Client: The target is a bacterial Fis family transcriptional regulator: MSERHLPPHEVVRAWRQRQLPHPSPPALLDLFERGFQALWRRGRSALGEVTLVVILERVLQRVVQAHPHLSALAVTSEGLRFEGLHPVVAELDPERLEESLVVLVEEWLRVLGALTGEVLSAALREELLAVERPAVEGTRHPR

The starting nanobody is: EVQLVESGGGLVQAGGSLRLSCVASGITVSTSFLAWYRQPPGNERDWVATIVLESTSYADSVKGRFTVSRDNAKNTLYLQMNSLEPEDTATYYCWDELNDIWGQGTLVTVSS

In silico complex, binder last:
Amino acid sequence: MSERHLPPHEVVRAWRQRQLPHPSPPALLDLFERGFQALWRRGRSALGEVTLVVILERVLQRVVQAHPHLSALAVTSEGLRFEGLHPVVAELDPERLEESLVVLVEEWLRVLGALTGEVLSAALREELLAVERPAVEGTRHPR
Amino acid sequence: EVQLVESGGGLVQAGGSLRLSCVASGITVSTSFLAWYRQPPGNERDWVATIVLESTSYADSVKGRFTVSRDNAKNTLYLQMNSLEPEDTATYYCWDELNDIWGQGTLVTVSS
Repeated sequence: MSERHLPPHEVVRAWRQRQLPHPSPPALLDLFERGFQALWRRGRSALGEVTLVVILERVLQRVVQAHPHLSALAVTSEGLRFEGLHPVVAELDPERLEESLVVLVEEWLRVLGALTGEVLSAALREELLAVERPAVEGTRHPR
Repeated sequence: EVQLVESGGGLVQAGGSLRLSCVASGITVSTSFLAWYRQPPGNERDWVATIVLESTSYADSVKGRFTVSRDNAKNTLYLQMNSLEPEDTATYYCWDELNDIWGQGTLVTVSS
């Protein structure tokens, strides 16, 4: 069955439904950082690093206009770095923080999908949905 | 006001070539995220090619046959289409991601 280009909000909603409710701010940042890294790796393999950096910088700049605290994030050749948020995360409303990170992931997926004609959308969905809270001891099933 | 105007479509024999133009106003082509899409008769709009800064990407169906480029002095995006096939018959649109603006389209018909 074709699920090639589900709307970004449906993809992110499905991903978040797999997570614990009300994570601590550090756990929330870890989850989203790992989510962005998974999307980054898949996007880089398809579009190349230089192109992906330019796209992510534009996406981040756009989202920062409504969510200024996200200016602490850094776009690098290795992806989106969250180190700048950690010192200030305790001062942020956890619900506003999560909302802003959801908006950022949704915009990232929207722009990547639109610029590739949704060719990558199913693969990006699969990569994001595979990201969970930190693994506990156990066996991972490879895909 | 942001406007995109496509031109260069027409009737062409299979194996032939066409170059489409998309003249932009209200945006700067060199710093925009721009794409070509096409809508075959009776079908949904399909992605063709994207240009972001110096990087280009293509749908598998057109790789090696189509080339996207731009002329910054004319603020124009181009799609060079070579080795055309009947399956390339469609209305071709240029699209600006930032403003979500489409051109009116230019029809390309490839006869066998």

How does it sit?

Consultant: All structures and binding effects here are computed, with nothing measured experimentally. Numbering is sequential along each chain, not an antibody scheme.

The nanobody covers a mostly helical patch. Its F33, in CDR1, lies against target V54, I55, R58 and L115, while CDR2 meets target T51 and V54. Binder Y37, W47 and T50 hydrogen-bond to the target backbone at A114 or L115. In CDR3, W95 touches target A114, and E97 forms salt bridges with target R62 and R110.

Client: Taking that as the template, what about S to G at position 30, E to F at 97 and L to F at 98?

Consultant: Predicted affinity is far lower. The replacements remove binder E97's salt bridges, a possible cause, but no reliable placement emerges to show new contacts.

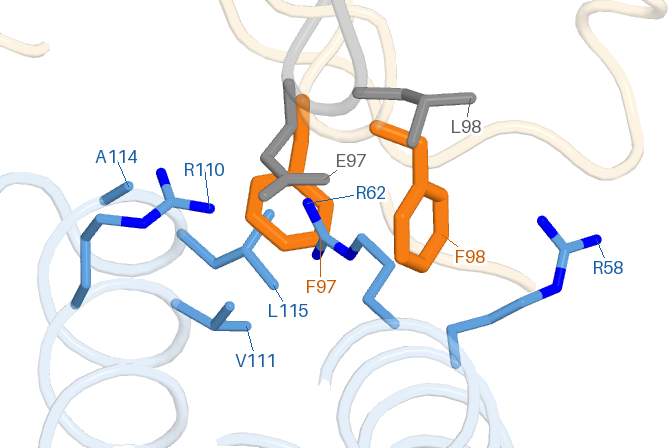
E to F at position 97 and L to F at 98 near target R58, R62 and R110, with old side chains gray, new ones orange and target residues blue. In every panel, a dashed line is a polar contact in that particular model; the text follows the consensus of the predictions, so the two can differ.

Client: And S to D at position 55, E to F at 97 and L to F at 98?

Consultant: This is a much poorer predicted binder, with no dependable pose. Besides losing E97's charge, it alters binder S55, which hydrogen-bonds to target T51. A carboxylate may suit that spot less than a hydroxyl.

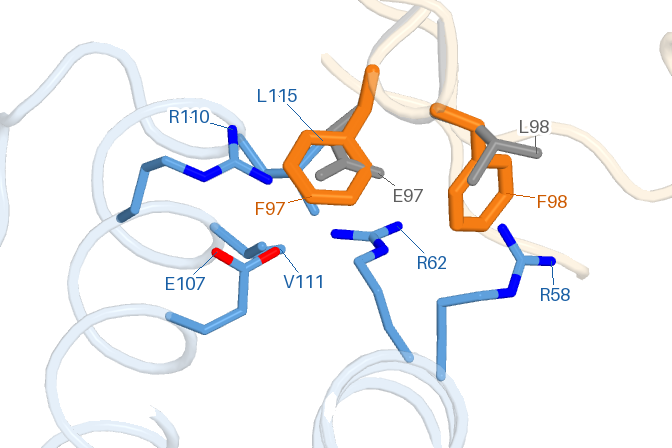
E to F at position 97 and L to F at 98, overlaid on the template's pose near target R58, R62 and E107.

Client: What about T to A at position 50 with E to D at 97?

Consultant: The pair is computed to be strongly unfavorable, leaving the docking uncertain. Alanine lacks the hydroxyl that probably links binder T50 to target L115's backbone, and the shorter aspartate may not reach the target arginines.

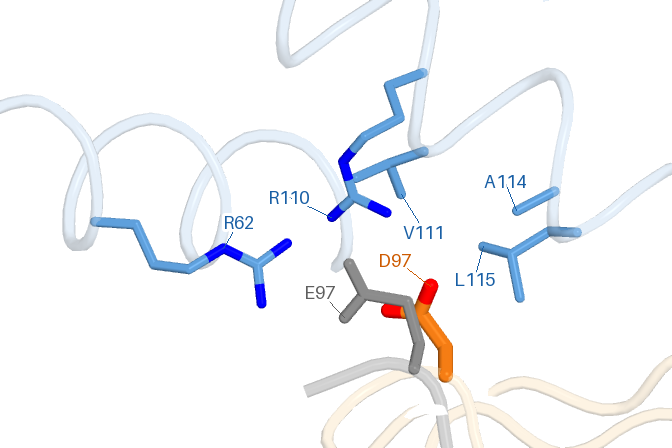
E to D at position 97, near target R62 and R110.

Client: L to G at position 53 with E to F at 97?

Consultant: Predicted affinity is much lower, and the new contacts are unclear. Glycine cannot replace binder L53's packing against target V54, which may compound the loss of the salt bridges.

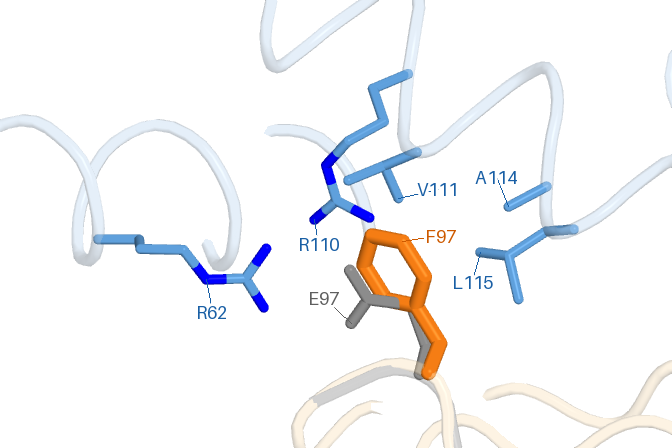
E to F at position 97, overlaid on the template's pose near target R62, R110 and V111.

Client: How about T to N at position 28, L to F at 98 and N to T at 99?

Consultant: This trial gives a better predicted binder, which becomes the template. Binder L98 only grazes target R58 and R62, whereas F98 rests against R58. Aromatic rings pair well with arginine, a plausible explanation, though the replacement is not isolated. Binder positions 28 and 99 make no lasting contact before or after.

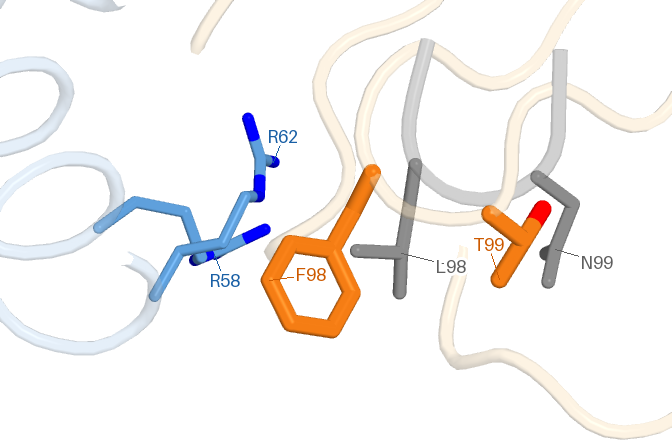
L to F at position 98 and N to T at 99, with target R58 and R62.

Client: What about V to I at position 52, E to R at 54 and E to F at 97?

Consultant: Predicted affinity is higher, and all three replacements enter the template. Binder position 97 gives up its salt bridges but escapes the like charge of target E107. As phenylalanine, it keeps contact with target V111 and L115, adds I55 and R58, and makes a backbone hydrogen bond to R62. Binder position 52 touches target T51 either way, and binder position 54 has no stable contact.

The nanobody also shifts. Its F33, W95 and F98 gain target T51, L115 and V54 respectively, while its T31 and F33 leave target R58 and its L53 leaves target V54. Given the earlier trials with F97, any benefit from that ring seems to depend on the surrounding sequence.

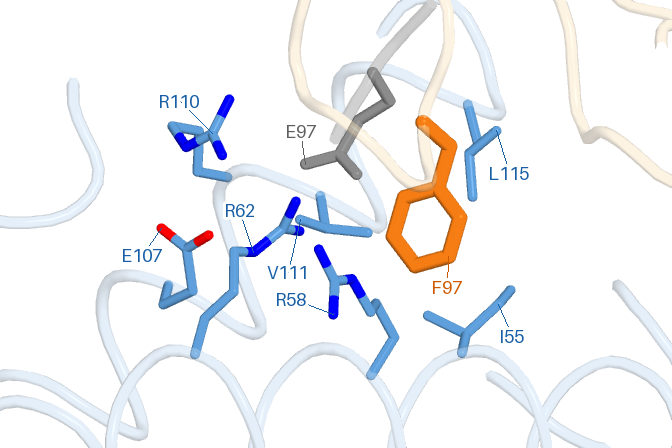
E to F at position 97, among target I55, R58, R62, V111 and L115.

Client: F to Y at position 33 with F to V at 98?

Consultant: That makes a far poorer predicted binder, without a clear pose. Binder F33 sits against target T51, V54, I55 and L115, where a hydroxyl may be costly to bury. Valine probably cannot match F98's reach across target V54 and R58.

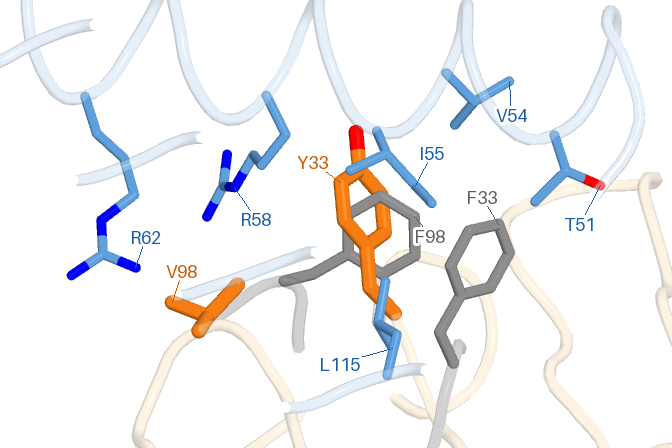
F to Y at position 33 and F to V at 98, near target V54, I55 and R58.

Client: F to V at position 33 with F to D at 97?

Consultant: Together they are computed to be very unfavorable. The geometry is unresolved, but valine offers less packing surface, and aspartate would put charge beside target I55, V111 and L115.

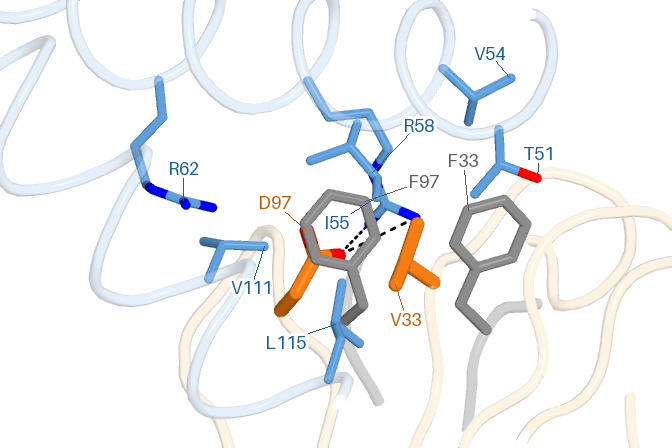
F to V at position 33 and F to D at 97, near target I55, V111 and L115.

Client: And F to S at position 33 with F to Y at 98?

Consultant: Predicted affinity is far lower, with no trustworthy placement. Serine probably leaves the target's nonpolar patch uncovered, and the tyrosine's effect cannot be separated from that.

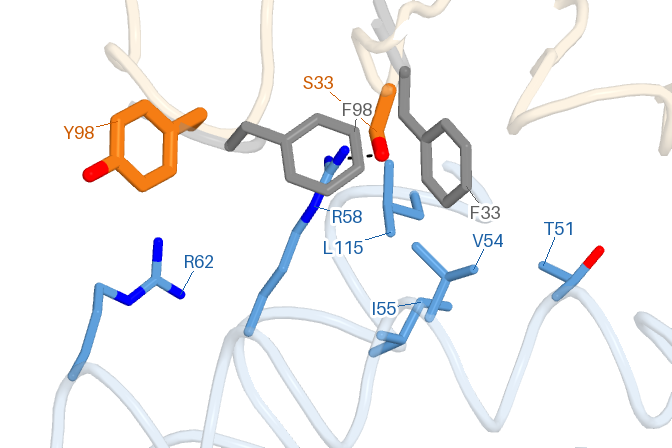
F to S at position 33 and F to Y at 98, near target V54, I55 and R58.

Client: F to Y at position 33, F to L at 98 and D to P at 100?

Consultant: The result is a much poorer predicted binder that finds no settled position. Both rings' packing may suffer. Proline also restricts the loop and removes binder D100's salt bridge to target R110.

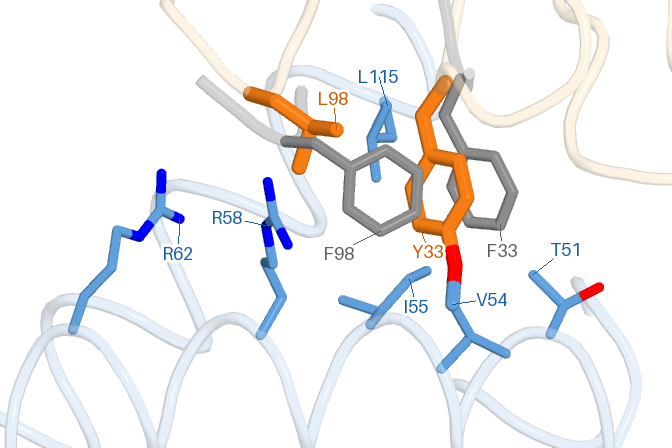
F to Y at position 33 and F to L at 98, near target T51, V54 and R58.

Client: What about W to F at position 95 with D to E at 100?

Consultant: This trial is computed to be strongly unfavorable, and its contacts are uncertain. A smaller ring may cover target A114 and L115 less well, while a longer acid may sit awkwardly between target R110 and E107.

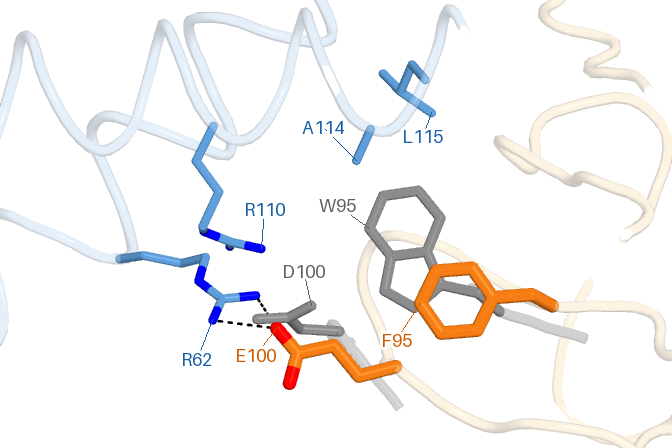
W to F at position 95 and D to E at 100, near target R110, A114 and L115.

Client: W to L at position 95, with F to Y at both 97 and 98?

Consultant: Predicted affinity is much lower, without a convincing pose. Leucine lacks tryptophan's broad face, and binder Y97 would bring a hydroxyl into largely nonpolar surroundings. Either could contribute.

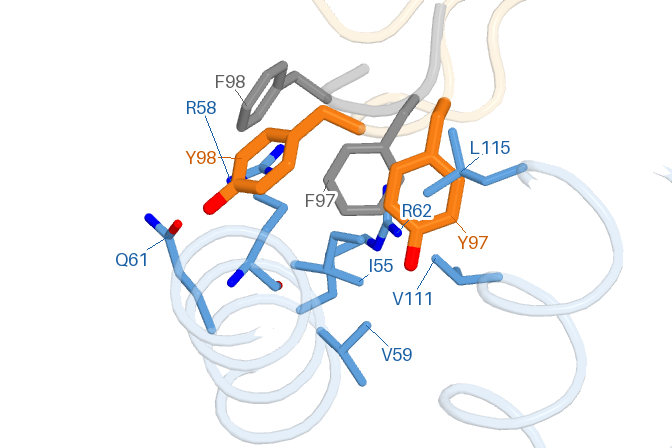
F to Y at positions 97 and 98, overlaid on the template's pose near target I55, R58 and R62.

Client: I to V at position 52, F to E at 97 and F to L at 98?

Consultant: Restoring these starting residues gives a poorer predicted binder. Binder E97 regains its salt bridges, but L98 only brushes target R62. The pose moves, taking binder V52 from target T51 to V54 and I55, and breaking binder D100's bridge to target R110. In this setting, aromatic packing appears worth more than the recovered charge pairs.

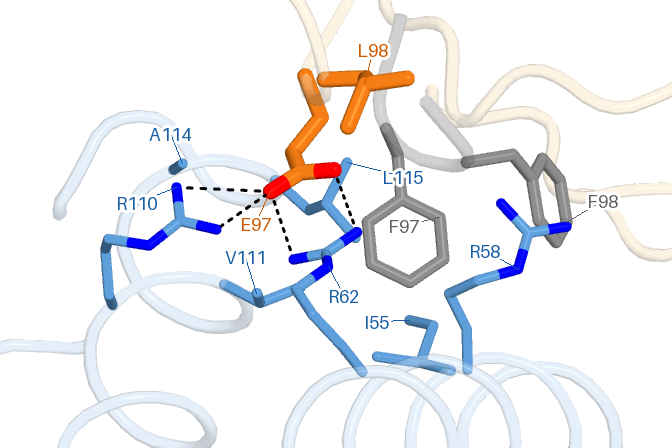
F to E at position 97 and F to L at 98, near target R58, R62 and R110.

Client: F to S at position 98 with D to W at 100?

Consultant: These are computed to be highly unfavorable. No firm placement emerges, perhaps because both the ring against target V54 and R58 and the acid facing target R110 disappear.

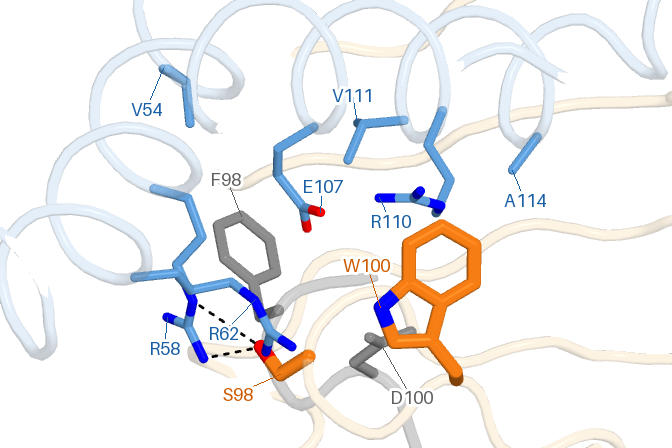
F to S at position 98 and D to W at 100, near target V54, R58 and R110.

Client: S to G at position 30 with T to I at 56?

Consultant: Predicted affinity is higher, so this becomes the template. Neither position steadily touches the target before or after, and binder F33 loses contact with target L115. The contacts do not explain the gain.

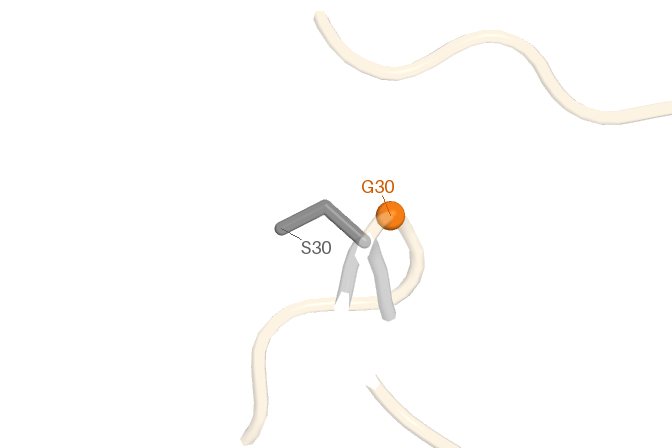
S to G at position 30, with no target residue close enough to draw.

Client: F to Q at position 33, F to Y at 97 and F to G at 98?

Consultant: This is a far poorer predicted binder with no reliable pose, so the template stays. Added polarity at binder positions 33 and 97, plus the missing side chain at 98, probably undermines packing around target V54, I55 and R58.

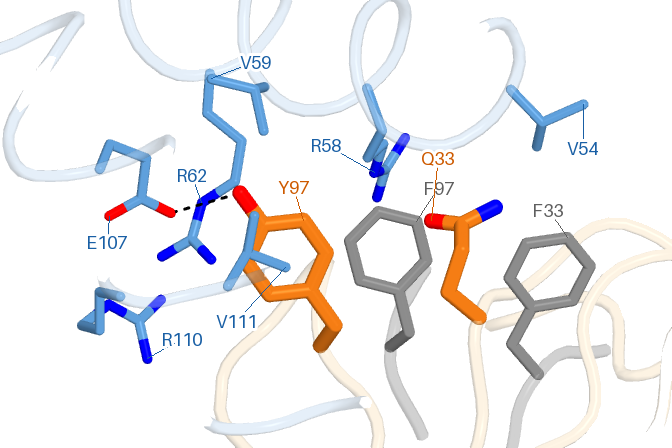
F to Q at position 33 and F to Y at 97, near target V54, R58 and V111.

Client: Which design is best overall?

Consultant: The current template, a far better predicted binder than the start: EVQLVESGGGLVQAGGSLRLSCVASGINVGTSFLAWYRQPPGNERDWVATIILRSISYADSVKGRFTVSRDNAKNTLYLQMNSLEPEDTATYYCWDFFTDIWGQGTLVTVSS

It carries N28, G30, I52, R54, I56, F97, F98 and T99. Confidence in its modelled interface is moderate.

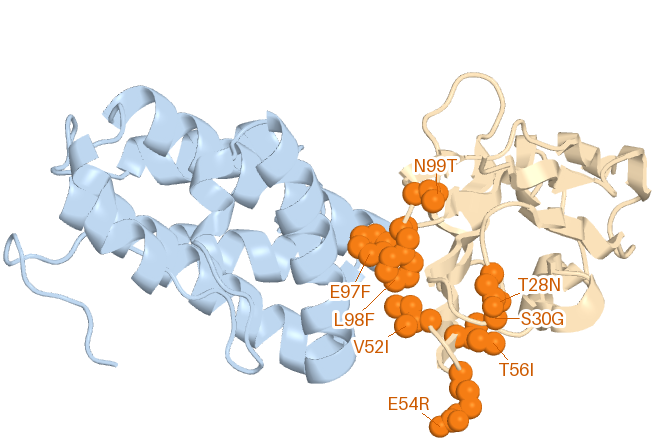
The whole final complex, with the target pale blue, the binder pale orange and side chains that differ from the start as orange spheres.

Client: So what does this target want?

Consultant: The predictions favor an aromatic core: binder F33 against target T51, V54 and I55; W95 against A114 and L115; F97 against I55, R58, V111 and L115; and F98 against V54 and R58. Around it, binder Y37 and T50 hydrogen-bond to the target backbone, W47 and I52 add packing, and acidic D100 pairs with target R110.

They disfavor combinations that shrink those core rings, make them more polar, or alter binder T50 or D100. Every trial combines replacements, so these individual preferences remain inferences, and F97 in particular appears favorable only in a suitable background.